# Side-chain changes in a nanobody against a RelE/ParE family toxin

The starting design was a 124-residue nanobody (VHH), modelled against a toxin of the RelE/ParE family from a type II toxin-antitoxin system. Nothing here was measured: all structures and binding effects are computational predictions.

Target sequence: MSPEHGARRSQVVMVEPALTQLAKFTASETHRLDRAIVAISVNPKIGTSVPDTLLRDYTDDVDGVRVIYYVTALGTITIVAYVEA

Starting design: QVQLVESGGSLVQPGGSLRLSCAASGRTSSIIVVGWFRQAPGKEREFVAAITWIDGDTNYADSAKGRFTLSRDNTKNTVYLQMNSLKPDDTAVYYCAALSVDIVRRGRRGYGYWGQGTQVTVSS

The two are predicted to dock like this:
């Protein structure tokens, strides 16, 4: 558990189909994804809401990364359902 | 590809209950979200409820909260919309829809697969 004032982070959990996608990533793609995951974990509202869903769409054009995720209603857990690098 | 088939639409009295089913087939492992929508005559299609495919987290339109419950049977690739305390204003064609990997991969973020719809009529 991080110090209370050191970070305001959501715990990030990868689920399918993102798990299968991640298994195919190169080291370079994984590093770029890791930067996006950190950004989402410290600010879960960073992604654009997907209308009529719980999903958010985070796109980083510089790293060429896209993450589809949602924050669970009962906690600070962030579920990542889709990744692209 | 994903195919969706709705069933369970019927005529019911006000205050009654009805359970709709949305059966998914094809590449169902690619589904991220299933949503229910409805369209009454002369009105725009409106969002009713959505459920995340793996985790089963739900969100509801204000018109559905407290009356409708969305669930998934993990063993049958089927999503259920339980509708209670039905009102004449709930009369519509109900559609299920899926947001899947291939739609997101194409740079899109909406529901890309739609069923044919099932008619719900609440007689007053």
């Amino acid at each position: 558990m991080s110090p209370e004032h050191g970070a305001r982070r959501s715990q990030v959990v990868m689920v399918e189909p993102a798990l299968t996608q991640l298994a195919k990533f190169t080291a370079s793609e994984t590093h770029r994804l890791d930067r996006a995951i950190v950004a989402i974990s410290v600010n879960p509202k960073i992604g654009t809401s997907v209308p009529d869903t719980l999903l958010r769409d985070y796109t980083d054009d510089v790293d060429g990364v896209r993450v589809i995720y949602y924050v669970t209603a009962l906690g600070t857990i962030t579920i990542v359902a889709y990744v692209e690098a | 590809q994903v195919q969706l088939v709705e069933s369970g639409g019927s005529l019911v009295q006000p205050g009654g209950s009805l359970r709709l089913s949305c059966a998914a087939s094809g590449r169902t492992s690619s589904i991220i979200v299933v949503g229910w929508f409805r369209q009454a005559p002369g009105k725009e299609r409106e969002f009713v409820a959505a459920i995340t495919w793996i985790d089963g987290d739900t969100n509801y339109a204000d018109s559905a909260k407290g009356r409708f419950t969305l669930s998934r049977d993990n063993t049958k690739n089927t999503v259920y919309l339980q509708m209670n305390s039905l009102k004449p204003d709930d009369t519509a064609v109900y559609y299920c829809a899926a947001l899947s990997v291939d739609i997101v991969r194409r740079g899109r973020r909406g529901y890309g697969y739609w069923g044919q719809g099932t008619q719900v009529t609440v007689s007053s």

Residues are numbered sequentially along each chain, without an antibody numbering scheme.

All three binding loops reached the toxin. In CDR1, I32 and V33 rested on target L55. In CDR2, T52, D55 and D57 gathered around target Y70, with T52 forming a hydrogen bond to it, while I54 met target V15 and N59 met target L54. Framework residues F37 and F47 lay against target D52.

In CDR3, L99 touched target L55, V101 lay on target P17 and Y82, and V104 on target I68 and Y82. The backbones of V104 and R108 hydrogen-bonded to target R66, R109 formed a salt bridge with target D57, and Y111 hydrogen-bonded to the backbone of target D52.

## D55W in CDR2

One would expect the D55W mutant to bind the target more tightly than the starting design. The aspartate had touched only target Y70, whereas the tryptophan spread across target V15, Y70 and I79. This largely nonpolar patch probably suited a hydrophobic side chain better than a carboxylate, which is costly to withdraw from water. The change was carried forward.

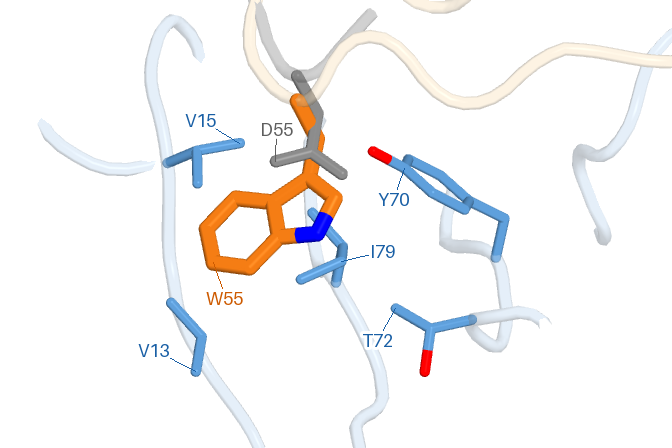
D55W, with the old side chain in gray, the new one in orange, and target residues including V15, Y70 and I79 in blue. These views use one predicted model apiece and draw its polar contacts as dashes; the text counts only contacts that most of the models share.

## T52E in CDR2

The T52E mutant looked like a wash in the predictions. Glutamate gave up the threonine's hydrogen bond to target Y70 but stayed against that residue and also reached target L54 and L55. Elsewhere, binder I32 gained target Y82 and binder I54 gained target E16, while binder W55 lost target V15. Gains and losses may have cancelled, and T52 stayed.

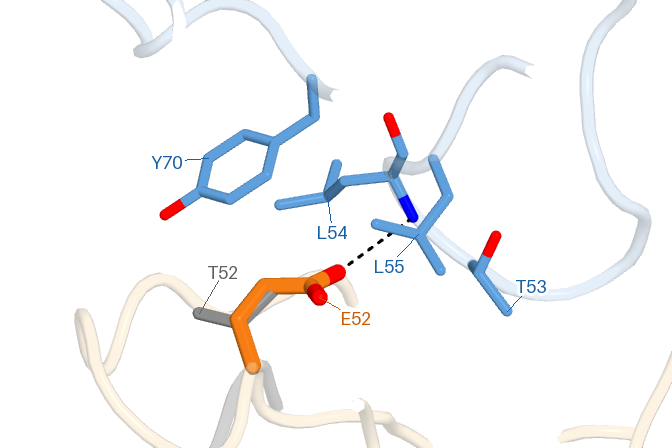
T52E beside target T53, L54, L55 and Y70.

## W55I in CDR2

Applied to the best design so far, W55I was predicted to favor binding. Isoleucine kept the contact with target V15 and let go of target Y70 and I79, while binder I32 picked up target Y82 and binder I54 picked up target E16.

A compact hydrophobic residue may have let the neighboring loops settle better than tryptophan did. However, those same neighboring contacts had appeared with T52E without a net benefit, so they were an incomplete explanation. I55 was kept.

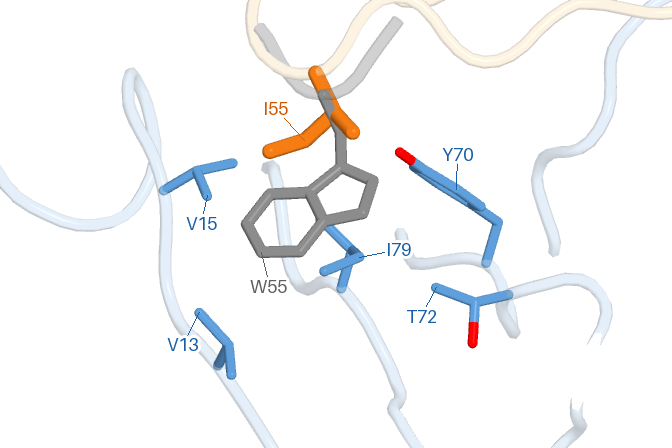
W55I with target V13, V15, Y70, T72 and I79.

## V101F in CDR3

Introducing V101F into the binder lowered its predicted affinity. Phenylalanine touched the same target residues as valine, P17 and Y82, so its extra bulk found no new partner. Binder I32 lost target Y82 and binder I54 lost target E16, although binder I55 gained target I79 and binder L99 gained target L55. The ring plausibly disturbed the fit at a site that valine already filled, and V101 was retained.

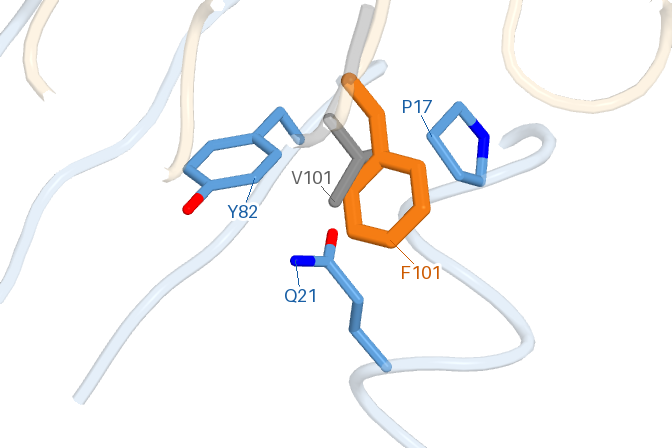
V101F next to target P17, Q21 and Y82.

## R109K in CDR3

Computed binding after R109K was on par with that of the best design so far. Arginine had formed a salt bridge with target D57 while sitting near the positive charge of target R66. Lysine only grazed target T48, V50 and D57, and binder I55 gained target I79. Losing an attraction together with a repulsion could explain the even result. R109 remained.

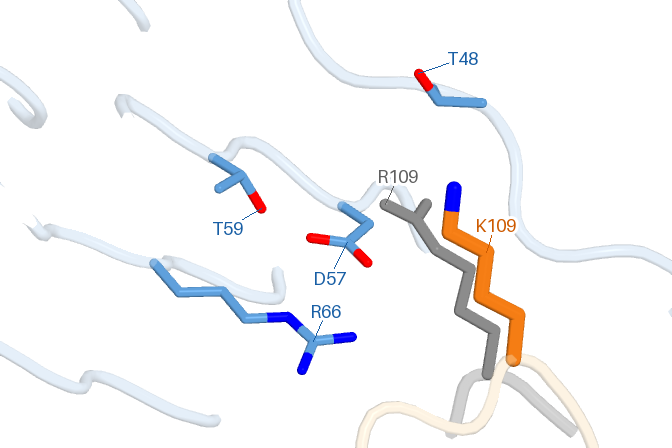
R109K among target T48, D57, T59 and R66.

## T52I in CDR2

The T52I mutant was expected to bind about as tightly as the best design so far. Isoleucine could not form the threonine's hydrogen bond to target Y70, but lay against target L54, L55 and Y70. Binder I55 shifted from target V15 to Y70 and I79, binder V33 gained target T53, and binder I54 lost target E16. As with glutamate, broader contact seemed to offset the missing bond. The change was not adopted.

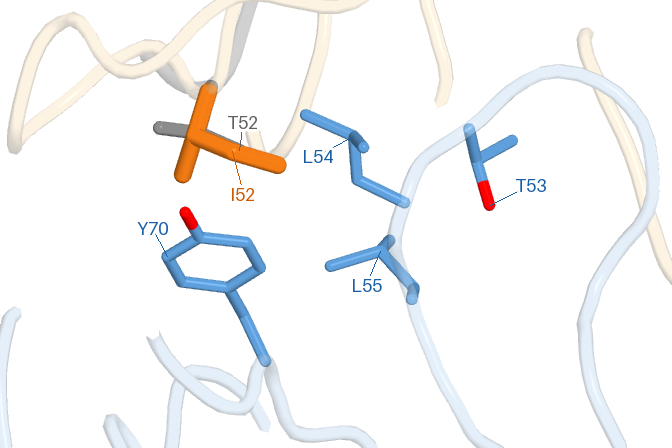
T52I with target T53, L54, L55 and Y70.

## S29N in CDR1

As modelled, S29N looked like neither a gain nor a loss. Serine and asparagine both only brushed target P17, so one small polar residue replaced another at the rim of the interface. S29 was left in place.

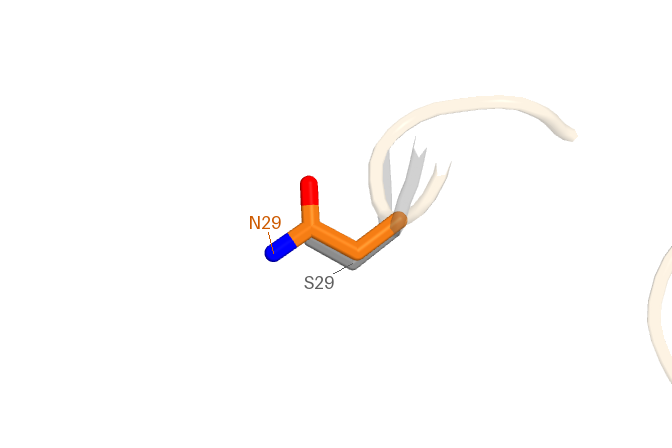
S29N, with no target residue near enough to be drawn.

## R108D in CDR3

Applied to the best design so far, R108D was predicted to be binding-neutral. Arginine had made only glancing contact with target R66 in that design, and aspartate did the same. Reversing a charge near a target arginine might seem useful, but no salt bridge formed, probably because the side chain lay too far away. R108 stayed.

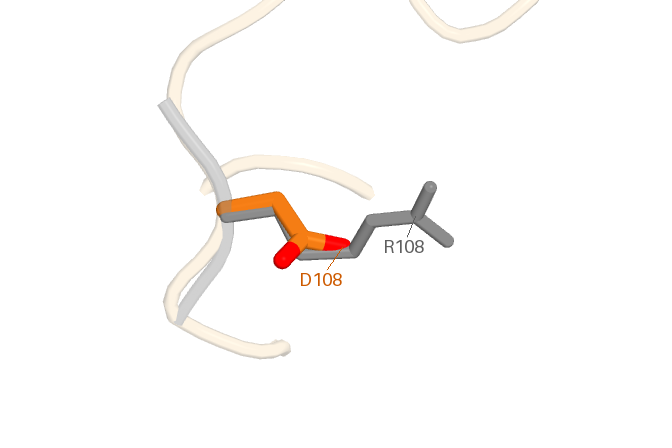
R108D, with no target residue within drawing range.

## D57M in CDR2

Introducing D57M into the binder raised its predicted affinity. The aspartate had touched target Y70 and hydrogen-bonded to it. Methionine gave up that bond but lay along both target Y70 and T72. Binder I55 also gained target Y70 and I79, while binder I32 lost target Y82.

As at binder position 55, a nonpolar residue had replaced a carboxylate beside target Y70. Covering this surface was apparently worth more than the hydrogen bond. M57 was carried forward with I55.

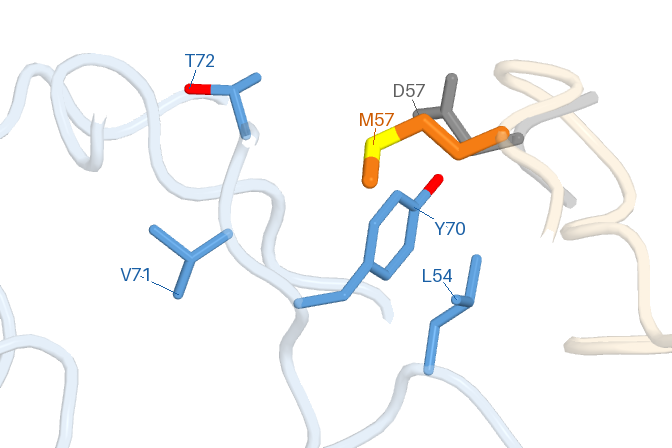
D57M alongside target L54, Y70, V71 and T72.

## S29M in CDR1

Predicted binding after S29M was level with that of the best design so far. Despite its length, methionine only skimmed target P17, as serine had. A hydrophobic side chain presumably offered little without a surface to cover, and the serine was kept.

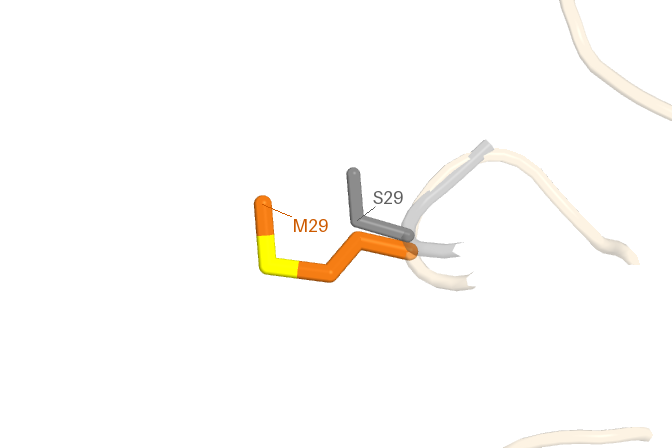
S29M, with no target residue close enough to show.

## I32W in CDR1

One would expect the I32W mutant to bind far more weakly than the best design so far. Isoleucine had rested on target P17 and L55. Tryptophan kept target P17, left L55, and reached target I68, A81 and Y82. Meanwhile binder T52 lost its hydrogen bond to target Y70, and binder I54 lost target V15.

Those losses in another loop suggested that the large ring acted as a wedge, gaining neighbors locally while displacing CDR2. I32 was retained.

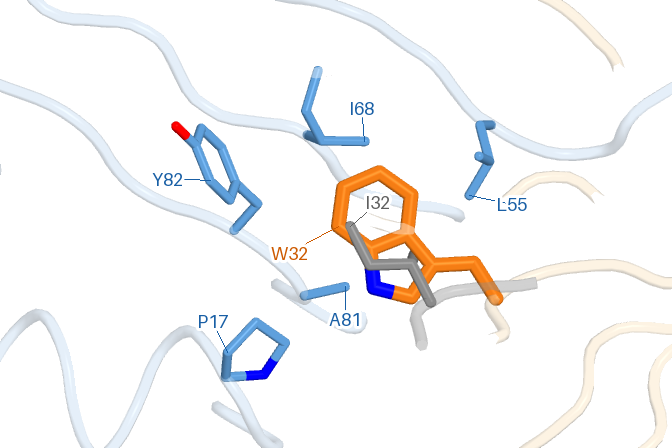
I32W among target P17, L55, I68, A81 and Y82.

## V101T in CDR3

The V101T mutant looked like an even trade in the predictions. Threonine, close to valine in shape, kept the contacts with target P17 and Y82, and the backbone of binder R108 gained a hydrogen bond to target R66. Taken with V101F, this suggested that size mattered more here than strict hydrophobicity. V101 stayed.

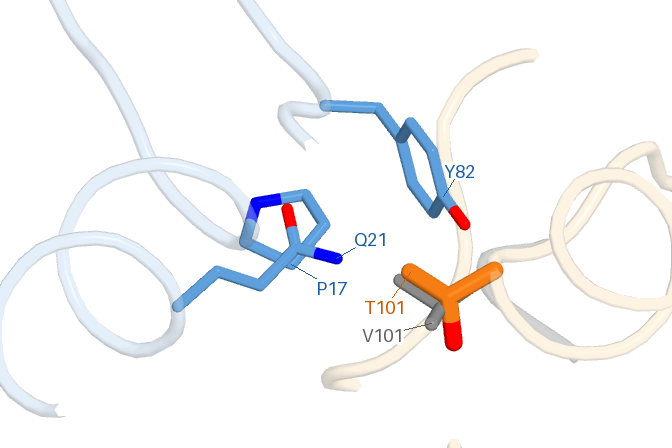
V101T beside target P17, Q21 and Y82.

## V104D in CDR3

Applied to the best design so far, V104D was computed to disfavor binding. Valine had nestled against target I68 and Y82 while its backbone hydrogen-bonded to target R66. Aspartate held no lasting contact with the target, and binder T52 also lost target L54. The charge probably preferred water to this nonpolar patch and drew the backbone away with it, even with target R66 nearby. The change was dropped.

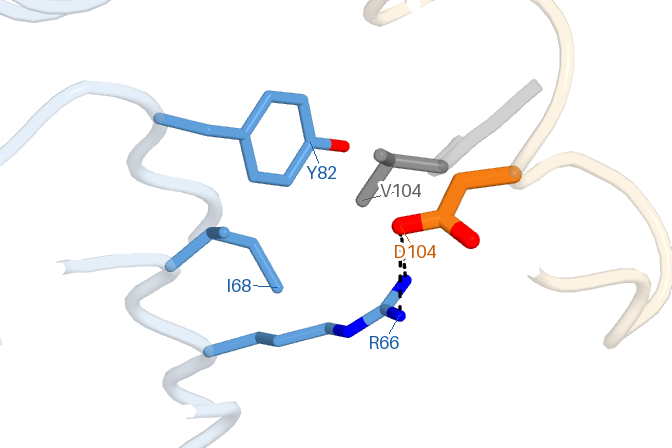
V104D with target R66, I68 and Y82.

## I103T in CDR3

Introducing I103T raised the binder's modelled affinity. Neither residue made lasting contact with the target, so direct contacts did not explain the result. Elsewhere, binder I32 regained target Y82, and the backbone of binder R108 hydrogen-bonded to target R66. A more polar residue may have favored a useful loop shape, though that remained a guess. T103 was carried forward with I55 and M57.

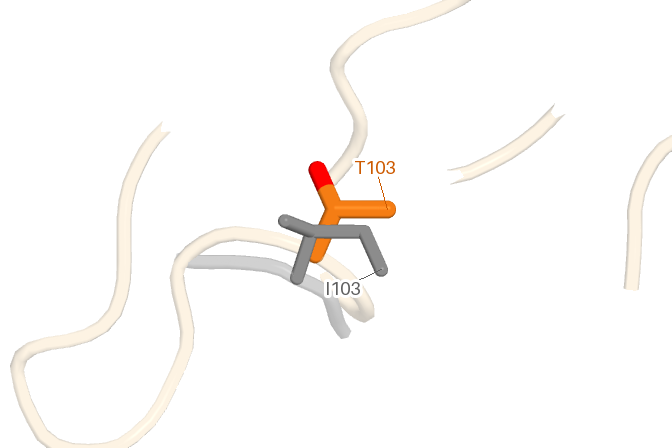
I103T, with no target residue near enough to appear.

## R105V in CDR3

Expected binding after R105V matched that of the best design so far. Arginine had lightly brushed target R66, Y82 and E84, whereas valine settled against target Y82. That firmer contact brought no clear advantage, and R105 remained.

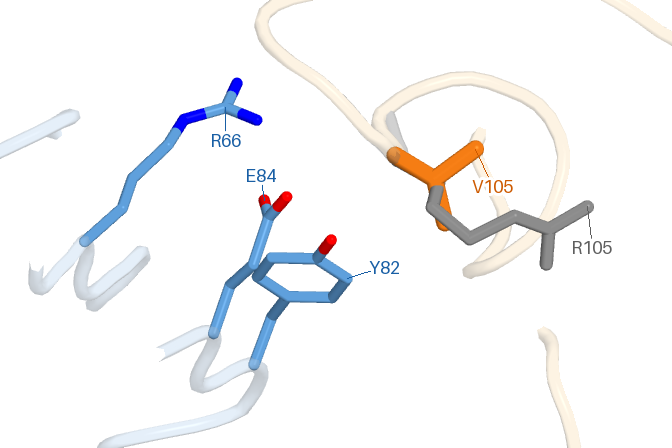
R105V near target R66, Y82 and E84.

## A50F in CDR2

The A50F mutant was expected to bind far more weakly than the best design so far. Alanine had scarcely reached target D52 and T53, while phenylalanine pressed on target D52, T53 and L54. Binder N59 lost target L54, and binder I32 lost target Y82. The small alanine had probably left room for this target loop, which the ring then crowded. A50 was kept.

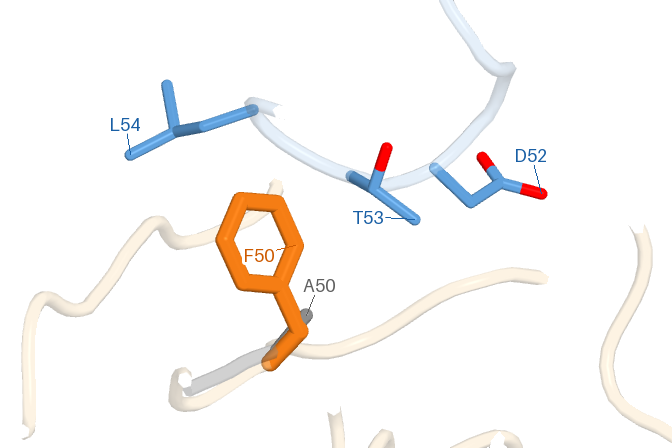
A50F beside target D52, T53 and L54.

## R105Y in CDR3

The R105Y mutant looked like a wash for predicted binding. Tyrosine lay against target E84, replacing the arginine's faint contacts with target R66, Y82 and E84. With charged, branched and aromatic residues faring alike, this side chain seemed to matter little. The arginine stayed.

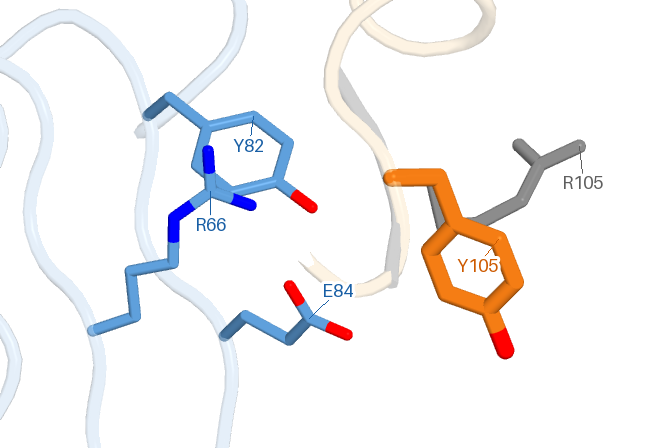
R105Y with target R66, Y82 and E84.

## S29D in CDR1

Applied to the best design so far, S29D left computed binding about the same. Serine had grazed target E16 and P17, and aspartate grazed only P17. Like asparagine and methionine, it probably sat too far out to matter, and it was not adopted.

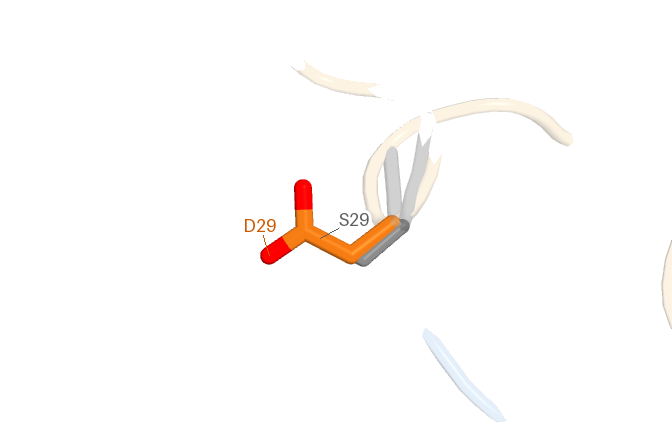
S29D, with no target residue close enough to be drawn.

## The final design: D55I, D57M and I103T

The best design overall carried D55I, reached by way of tryptophan, together with D57M and I103T. It was predicted to bind far better than the starting design, and its interface was modelled with confidence.

Final design: QVQLVESGGSLVQPGGSLRLSCAASGRTSSIIVVGWFRQAPGKEREFVAAITWIIGMTNYADSAKGRFTLSRDNTKNTVYLQMNSLKPDDTAVYYCAALSVDTVRRGRRGYGYWGQGTQVTVSS

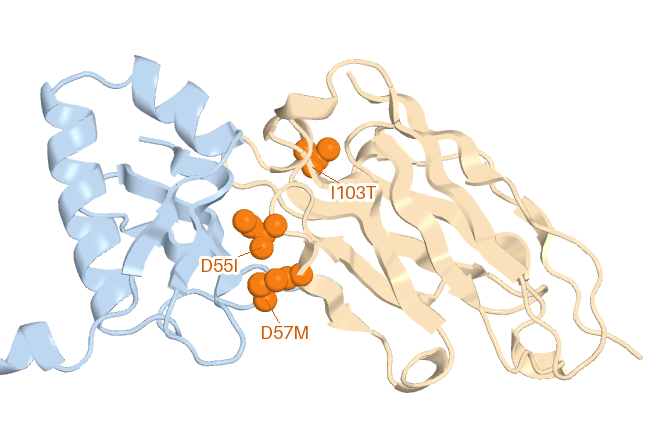
The final complex, with the target in pale blue, the binder in pale orange, and side chains that differ from the start as orange spheres.

## What this target wants from a binder

The predictions favored nonpolar side chains over aspartates around target Y70. In the final design, binder I55 covered target Y70 and I79, and binder M57 covered target L54, Y70 and T72. At binder position 55, isoleucine was preferred even to the larger tryptophan.

Around target P17, L55, I68 and Y82, the predictions favored compact, branched binder residues: isoleucine at 32, valine or threonine at 101, and valine at 104. They also favored a small residue at binder position 50 and, for unclear reasons, threonine over isoleucine at 103. Binder positions 29, 52, 105, 108 and 109 tolerated the changes tried without benefiting. Binder V33, F37, F47, I54, N59, L99 and Y111 also lined the interface, but their preferences went untested.

The changes to avoid, by these predictions, were a negative charge at binder position 104 and large aromatic rings at 32, 50 and 101. The rings at 32 and 50 touched more of the target than the residues they replaced, yet brought the largest predicted losses, so a new contact had to be weighed against whatever it displaced.